# Editing an antibody Fv against a Tsi6 domain-containing protein

The starting design was an antibody Fv seated on a largely helical face of a Tsi6 domain-containing protein from Gammaproteobacteria. All structures and outcomes here are computed predictions, untested by experiment.

Target: MKDIDLLTKLLGECETRLRRTPDFRPLMIVKEEVQYLVALMEGKTKDRSNLANIQIGLLAVREFEADDPEFAELIFQAADVVKKLR

Starting design: VH: QVQLVQSGGEVKKPGASVKVSCKASGYTFDSGRLSWVRQAPGQGLEWMGWINPNSGKTNYEQKFQGRVTMTTDTSTGTAYMELRSLTSDDTAVYYCARFNMGLPKISKEKDKDVWGQGTTVTVSS VL: DIQLTQSPDSLAVSLGERATINCKSSQSVYHSYIEQEFLAWYQQKPGQPPKLLIYWASTRDSGVPDRFSGSGSGTDFTLTISSLQAEDVAVYYCQQFLGTPYTFGGGTKVDIK

A model of the two together, with the target as the first chain:
């Protein structure tokens, strides 16, 4: 799967889950950070200053890995993309 | 300051149920999982399960599957653990706890290991 | 499930001497993304809830005296109290938090000789 397709899929999975739990802040952060990554990869922003602050992988471990492992795996794959962009 | 304050001790007869409450203060149920751990007199610590307060998802240790129900009331910031079909082997101090995994909180604050004061449940005839 | 076996069950140590507690897991507690051992050490005094000392096998929690140190990797872990103080008399537990069910070791009681 191409990196942009992975990030787009993850963004959709965030939105699906937020419809069920709209105020779950860890999930809101994952969505916001993935939106930034998509914008960066599409060239809609050139601001790379937020790459160092991406925390989606840590949030996956803390919040999702134990009870939503398929979602956490998508997040870990996206975190590998972040490593490449840094 | 984050605190977990538990309901008072209880004396129960075999076959009854007990429901222990755990109220969070000094923070909101904004992330993480709340565990329940028990300790029989003179014995070690036994993890019973956890609940994710935001999703309501639970994970119970197999020994308690079918006898335990963990719930939350997000409007009051209170978690509950109900243990049914009590026997004398269930006599213990019951703790609610939030474990520090070494990971930052969503607010960038360092996470904290927080335990309730414990609730003694005595099961006797 | 990941089982934790502590040894010894109890030990008595003279004030100022070293206490060593071992914890062995039935399988690795290493988290590949975090690159840390998901193992903690707790201290429990009578009538009190457990208090976290060490997480990630070797990282002291805030406010924990530096005489407490953790070491080990893979399946073999050690808690060391380099110079035992009177207030260190307690039961010590290792705990893994890599996978559910989260589990504790059986505990090690430390007393003054």
């Amino acid at each position: 799967m191409k990196d942009i397709d992975l990030l787009t899929k993850l963004l959709g999975e965030c939105e699906t889950r937020l419809r069920r739990t709209p105020d779950f802040r860890p999930l809101m952060i994952v969505k916001e950070e993935v939106q930034y990554l998509v914008a960066l990869m599409e060239g809609k922003t050139k601001d790379r200053s937020n790459l160092a602050n991406i925390q989606i992988g840590l949030l996956a471990v803390r919040e999702f890995e134990a009870d939503d492992p398929e979602f956490a795996e998508l997040i870990f794959q996206a975190a590998d993309v972040v490593k490449k962009l840094r | 300051q984050v605190q977990l304050v538990q309901s008072g001790g209880e004396v129960k007869k075999p076959g009854a149920s007990v429901k222990v409450s755990c109220k969070a203060s000094g923070y909101t149920f904004d992330s993480g999982r709340l565990s329940w751990v028990r300790q029989a007199p003179g014995q070690g610590l036994e993890w019973m399960g956890w609940i994710n307060p935001n999703s309501g998802k639970t994970n119970y240790e197999q020994k308690f599957q079918g006898r335990v129900t963990m719930t939350t009331d997000t409007s009051t910031g209170t978690a509950y653990m109900e243990l049914r079909s009590l026997t004398s082997d269930d006599t213990a101090v019951y703790y609610c706890a939030r474990f520090n995994m070494g990971l930052p909180k969503i607010s960038k604050e360092k996470d904290k290991d927080v335990w309730g004061q414990g609730t003694t449940v005595t099961v006797s005839s | 499930d990941i089982q934790l076996t502590q040894s010894p069950d109890s030990l008595a140590v003279s004030l100022g001497e070293r206490a060593t507690i071992n914890c062995k897991s039935s399988q690795s507690v290493y988290h590949s993304y975090i690159e840390q051992e998901f193992l903690a050490w707790y201290q429990q005094k009578p009538g009190q809830p457990p208090k976290l000392l060490i997480y990630w096998a070797s990282t002291r929690d805030s406010g924990v005296p530096d005489r407490f140190s953790g070491s080990g990797s893979g399946t073999d872990f050690t808690l060391t109290i380099s110079s035992l103080q009177a207030e260190d008399v307690a039961v010590y537990y290792c705990q893994q938090f890599l996978g559910t069910p989260y589990t504790f070791g059986g505990g090690t009681k430390v007393d003054i000789k």

Numbering is sequential along each chain, and binder residues are marked heavy or light. The heavy chain surrounded target R62 and E63, with CDR-H3 lying across target I29, L58 and V61. Light CDR-L1 covered target V61, E65 and F76.

## Trial 1: heavy L103→F, light Y33→R, light Q36→L

Heavy L103 lay against target V61 and R62, light Y33 covered target G57, F76 and A79, and light Q36 had no steady partner. The edits were predicted to tighten binding, and this design became the current lead.

Light R33 kept target F76 and added salt bridges to E73 and D80, plausibly rewarding a positive charge between two carboxylates. Heavy F103 met target L58 and R62, light L36 grazed L58, and light H31 and I34 gained F76. No edit can be credited alone.

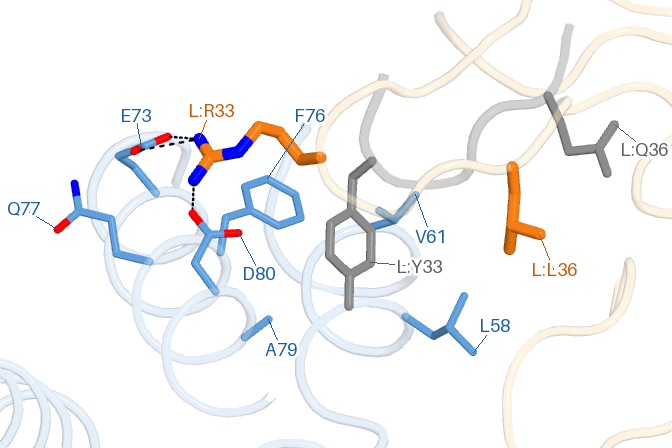
Light Y33→R and Q36→L near target L58, E73, F76 and D80, with old side chains gray, new ones orange and target residues blue. Throughout, dashed lines are the polar contacts of just the one model drawn; some don't hold up in repeat predictions, and the text doesn't count them.

## Trial 2: heavy K57→S

Heavy K57 rested on target D67. With serine there, predicted affinity was essentially unchanged, and the current lead stayed. Serine hydrogen-bonded to D67, perhaps an even trade.

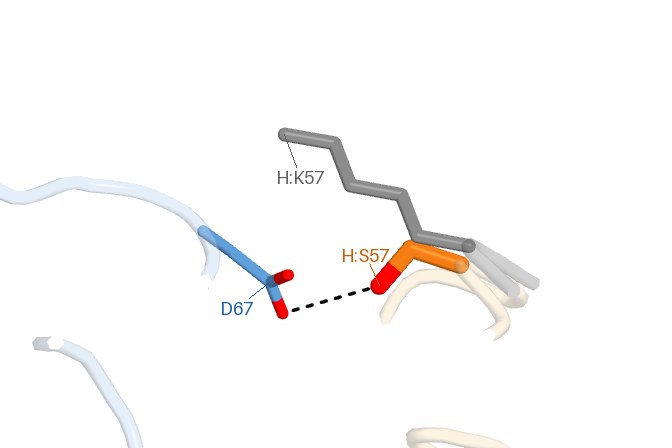
Heavy K57→S beside target D67.

## Trial 3: light H31→Y, L36→V, F38→V

Light H31 hydrogen-bonded to target E65 and touched V61 and F76; light L36 brushed target L58, and light F38 leaned on V61. The variant came out far behind in the prediction. It could not be placed reliably, so contacts offer no explanation.

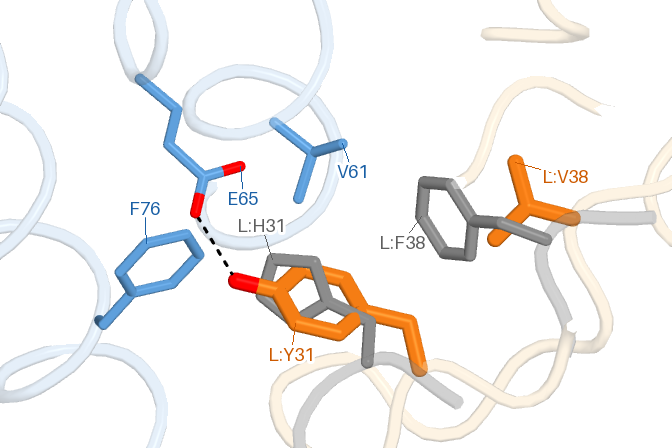
Light H31→Y and F38→V with target V61, E65 and F76.

## Trial 4: heavy K105→V, light H31→G, light R33→S

Heavy K105 skimmed target Q55, while light H31 held target E65 and light R33 bridged E73 and D80. Predicted affinity fell sharply. No dependable pose emerged, though glycine and serine are presumably too short to reach those acids.

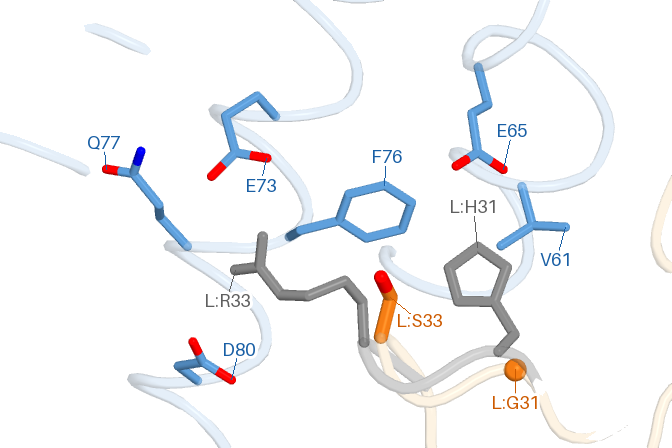
Light R33→S and H31→G near target E65, E73, F76 and D80.

## Trial 5: heavy D30→F, R33→W, F103→E

Heavy D30 grazed target F24, heavy R33 bonded to the target R62 backbone and touched E63, and heavy F103 contacted L58 and R62. The combination underperformed in silico.

Heavy F30 added little, and heavy W33 moved to target A66 and D67, giving up the backbone bond. Heavy E103 put a charge against target L58, probably a poor match.

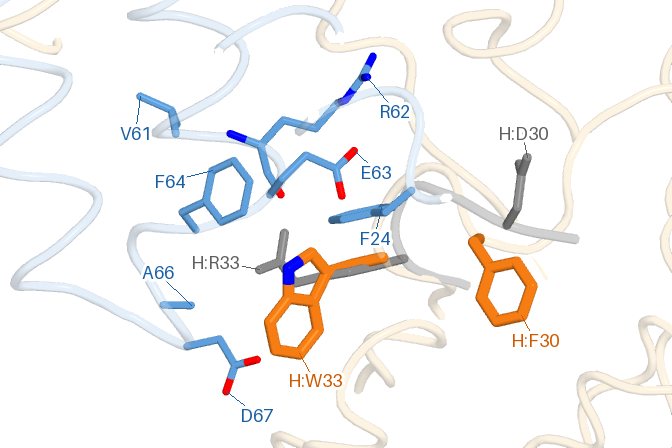
Heavy R33→W and D30→F near target F24, R62, A66 and D67.

## Trial 6: heavy R33→L, light R33→Q, light I34→V

Heavy R33 engaged target R62 and E63, light R33 paired with E73 and D80, and light I34 covered G57, V61 and F76. This design was predicted to bind more weakly.

Heavy L33 made only glancing contact. Light Q33 gained a backbone bond to target K83 but lost both salt bridges, and light V34 exchanged target F76 for L58. Any of these losses could have contributed.

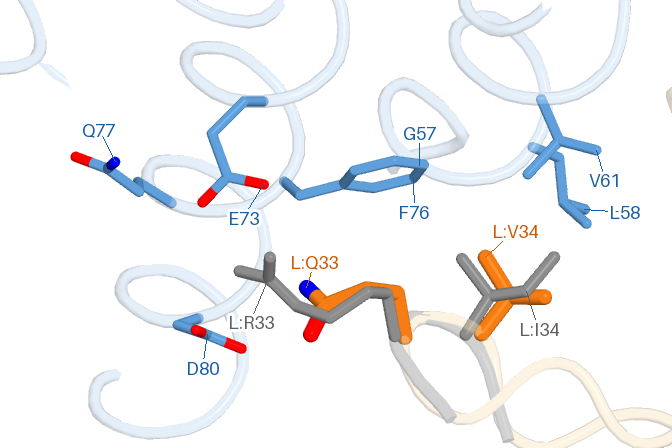
Light I34→V and R33→Q near target V61, E73, F76 and D80.

## Trial 7: light I34→H

Light I34 sat on target G57, V61 and F76. Histidine was expected to reduce affinity greatly, and left the pose uncertain. Since this edit stood alone, it suggests that the nonpolar patch tolerates a polar ring poorly.

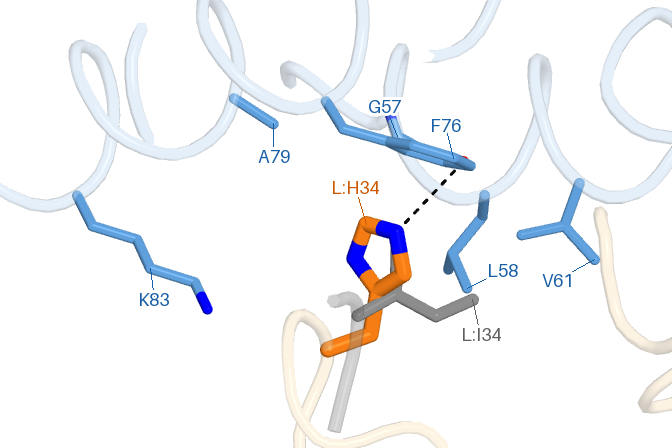
Light I34→H among target G57, L58, V61 and F76.

## Trial 8: heavy P104→Y, heavy I106→L, light R33→E

Heavy P104 brushed target Q55 and L58, heavy I106 contacted I29 and R62, and light R33 bridged E73 and D80. In the prediction, the variant finished far behind.

Both new heavy side chains made only faint contact, and light I34 lost target F76. Light E33 placed a negative charge near target D80, so repulsion probably replaced attraction.

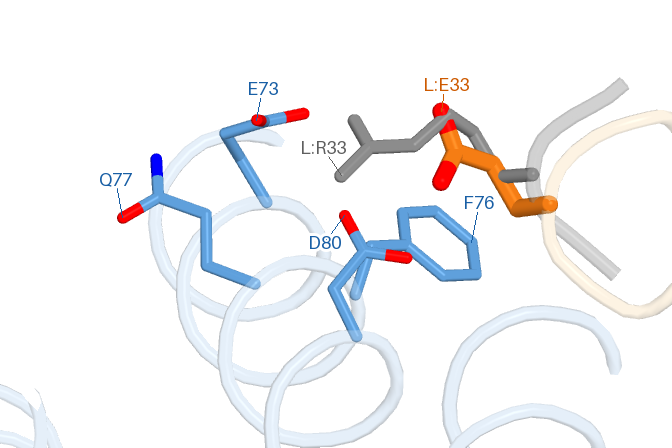
Light R33→E facing target E73, F76, Q77 and D80.

## Trial 9: heavy G32→H, R33→N, I106→W

Heavy G32 bonded through its backbone to target E63, heavy R33 held the target R62 backbone, and heavy I106 touched I29 and R62. Predicted affinity dropped steeply.

The pose shifted, taking heavy H32 to target R25 and heavy W106 to N53. Heavy N33 bonded to target E63, and heavy F103 lost L58. The added bulk may not have fitted the original seat.

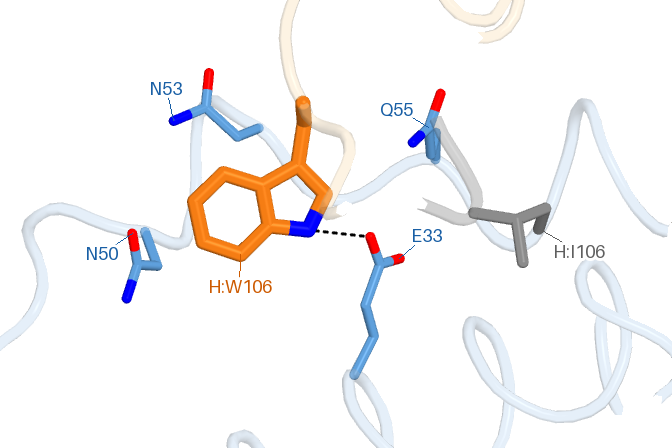
Heavy I106→W near target N53 and Q55, with the old binder overlaid on the new pose.

## Trial 10: heavy D30→T, heavy I106→L, light F38→L

Heavy D30 skimmed target F24, heavy I106 lay on I29 and R62, and light F38 met V61. This set outperformed the current lead in silico and replaced it.

Heavy L106 touched target I29 and L59 and made a backbone bond to R25, perhaps seating CDR-H3 better. Heavy T30 and light L38 made only light contact, and heavy G32 lost its bond to target E63. Leucine at heavy 106 also appeared in trial 8, so context evidently mattered.

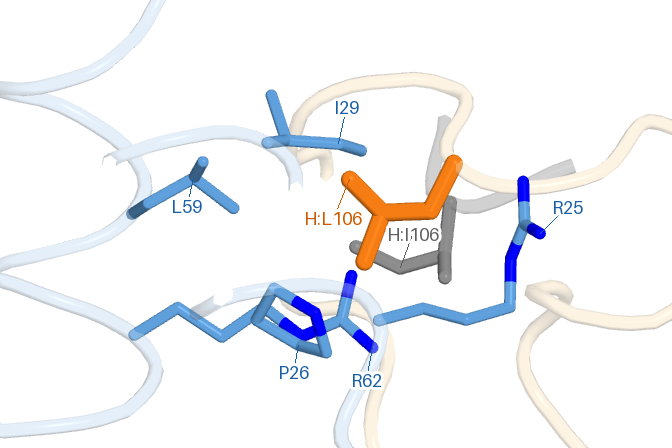
Heavy I106→L near target R25, I29, L59 and R62.

## Trial 11: heavy N54→P

Heavy N54 rested against target F24. Proline left predicted affinity about level and was not kept. It touched target T21 as well, apparently to little effect.

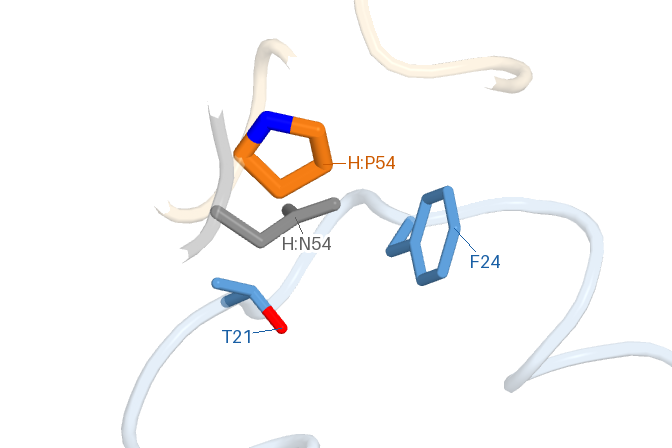
Heavy N54→P beside target T21 and F24.

## Trial 12: heavy T28→H, heavy R33→N, light H31→W

Heavy T28 had no lasting contact, heavy R33 engaged target R62, E63 and now D67, and light H31 touched V61, E65 and F76. Binding was predicted to be much weaker. No credible pose was found; removing two polar anchors together is one possible reason.

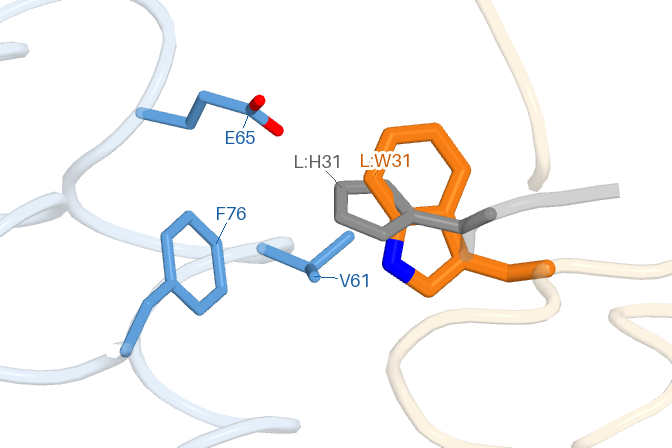
Light H31→W with target V61, E65 and F76.

## Trial 13: heavy P104→A

Heavy P104 by now pressed on target Q55, L58 and L59. Alanine was expected to enhance affinity, and this became the current lead.

Heavy A104 only grazed target Q55, so its own contacts do not explain the gain. Heavy T30 and R33 gained backbone bonds to target R25 and E63 respectively, although R33 lost D67. Removing the proline ring may have let CDR-H3 and its neighbours settle.

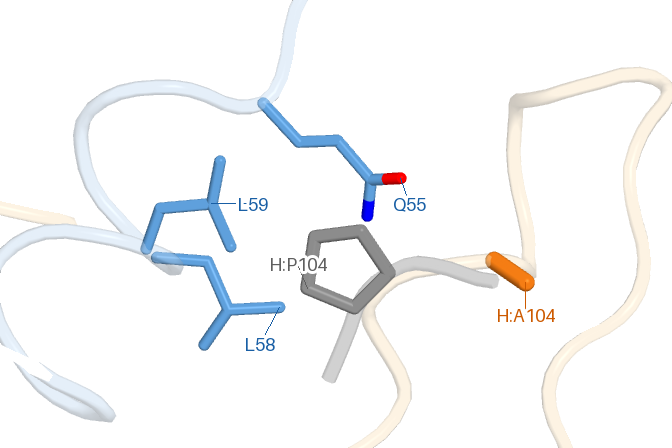
Heavy P104→A near target Q55, L58 and L59.

## Trial 14: heavy M101→N, heavy E109→D, light G99→S

Heavy M101 lay along target R62, heavy E109 formed a salt bridge with R25, and light G99 had no steady partner. The variant came out behind in the prediction.

No new residue held a contact, and both backbone bonds gained in trial 13 disappeared. Aspartate kept the charge but probably lacked the reach for target R25.

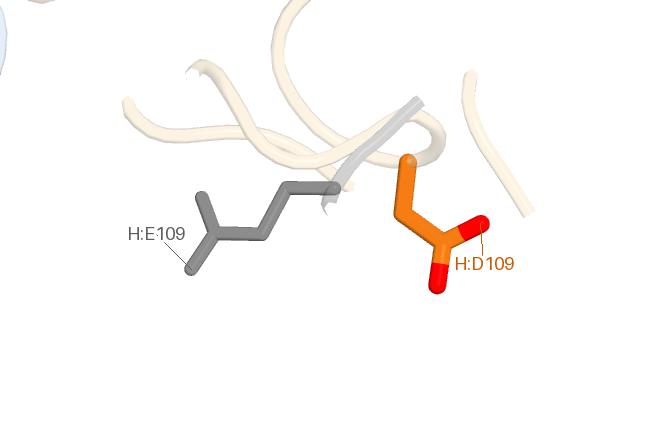
Heavy E109→D, with the old binder overlaid on the new pose and no target residue close enough to draw.

## Trial 15: heavy G32→N, N100→R, A104→G

Heavy G32 brushed target F24, P26 and E63, heavy N100 made a backbone bond to R62, and heavy A104 grazed Q55. These edits underperformed by a wide margin in silico.

Heavy R100 kept its bond and heavy G104 lost contact, while heavy T30, S31 and R33 each lost a backbone bond. A side chain at heavy 32 may have displaced CDR-H1, or the added charge may have suited target R62 poorly.

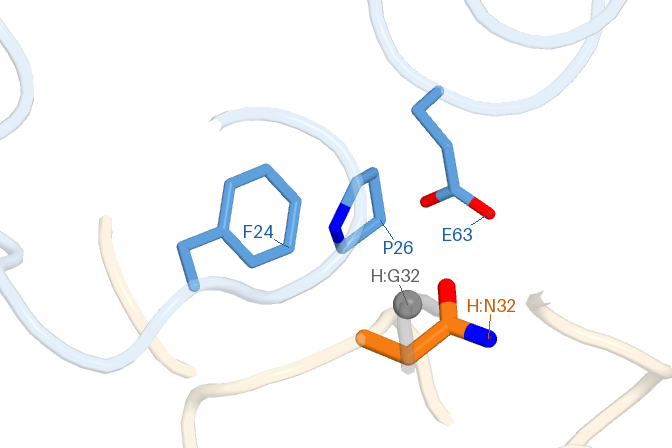
Heavy G32→N near target F24, P26 and E63.

## Trial 16: heavy G32→P, heavy L106→I, light I34→L

Heavy G32 skimmed target F24, P26 and E63, heavy L106 now touched Q55, and light I34 covered G57, L58, V61 and F76. Predicted affinity fell.

Heavy P32 met target R62 and E63, but the same CDR-H1 backbone bonds vanished, and new bonds from heavy R33 apparently did not compensate. Heavy I106 lost contact, and light L34 missed target F76.

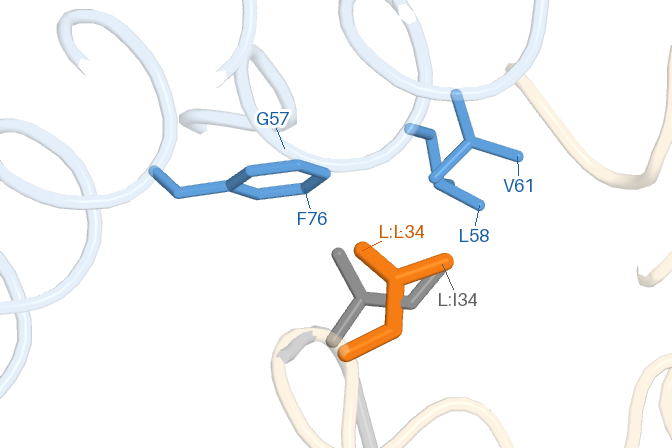
Light I34→L among target G57, L58, V61 and F76.

## Trial 17: heavy G102→A, heavy A104→R, light L36→M

Heavy G102 made a backbone bond to target Q55, heavy A104 grazed Q55, and light L36 brushed L58. Weaker binding was predicted.

Heavy A102 lost that bond, heavy R104 found no partner, and light M36 still only brushed target L58. Heavy T30 and R33 lost backbone bonds too. The loop may need glycine's flexibility at heavy 102.

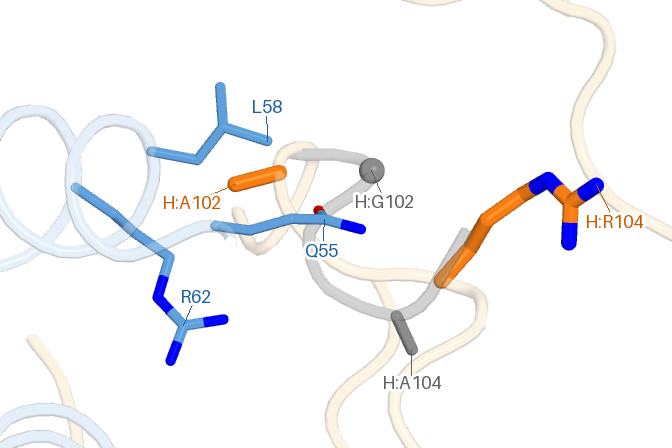
Heavy G102→A and A104→R near target Q55, L58 and R62.

## The final design

The best design came from trial 13, carrying heavy D30→T, L103→F, P104→A and I106→L with light Y33→R, Q36→L and F38→L. It was predicted to bind far more tightly than the start, with a confidently modelled interface.

Final design: VH: QVQLVQSGGEVKKPGASVKVSCKASGYTFTSGRLSWVRQAPGQGLEWMGWINPNSGKTNYEQKFQGRVTMTTDTSTGTAYMELRSLTSDDTAVYYCARFNMGFAKLSKEKDKDVWGQGTTVTVSS VL: DIQLTQSPDSLAVSLGERATINCKSSQSVYHSRIELELLAWYQQKPGQPPKLLIYWASTRDSGVPDRFSGSGSGTDFTLTISSLQAEDVAVYYCQQFLGTPYTFGGGTKVDIK

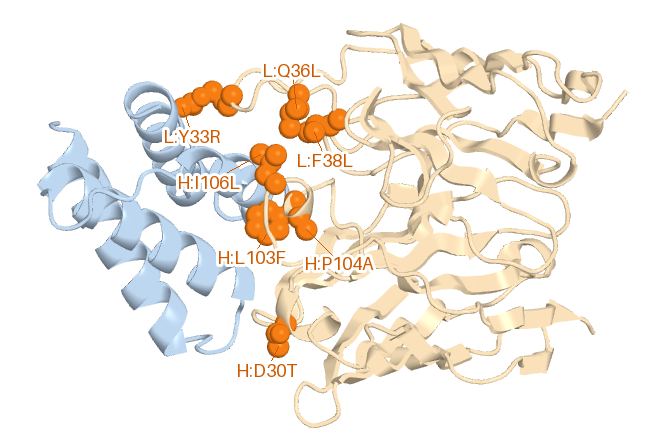
The final complex, target pale blue and binder pale orange, with changed side chains as orange spheres.

## What this target wants

On the light chain, the predictions favor arginine at 33 for target E73 and D80, histidine at 31 for target E65, and isoleucine at 34 for the nonpolar patch around target V61 and F76.

On the heavy chain, they favor arginine at 33 against target R62 and E63, a hydrophobic residue at 103 over target I29, L58 and L59, and glutamate at 109 to reach target R25. Alanine at 104 and glycines at 32 and 102 appear to preserve backbone bonding, whereas 54 and 57 tolerated the edits tried.

The predictions argue against histidine at light 34, an acid facing target D80, and added bulk at heavy 32. Only the preferences at light 34 and heavy 54, 57 and 104 were tested singly; the rest are inferred from combined edits.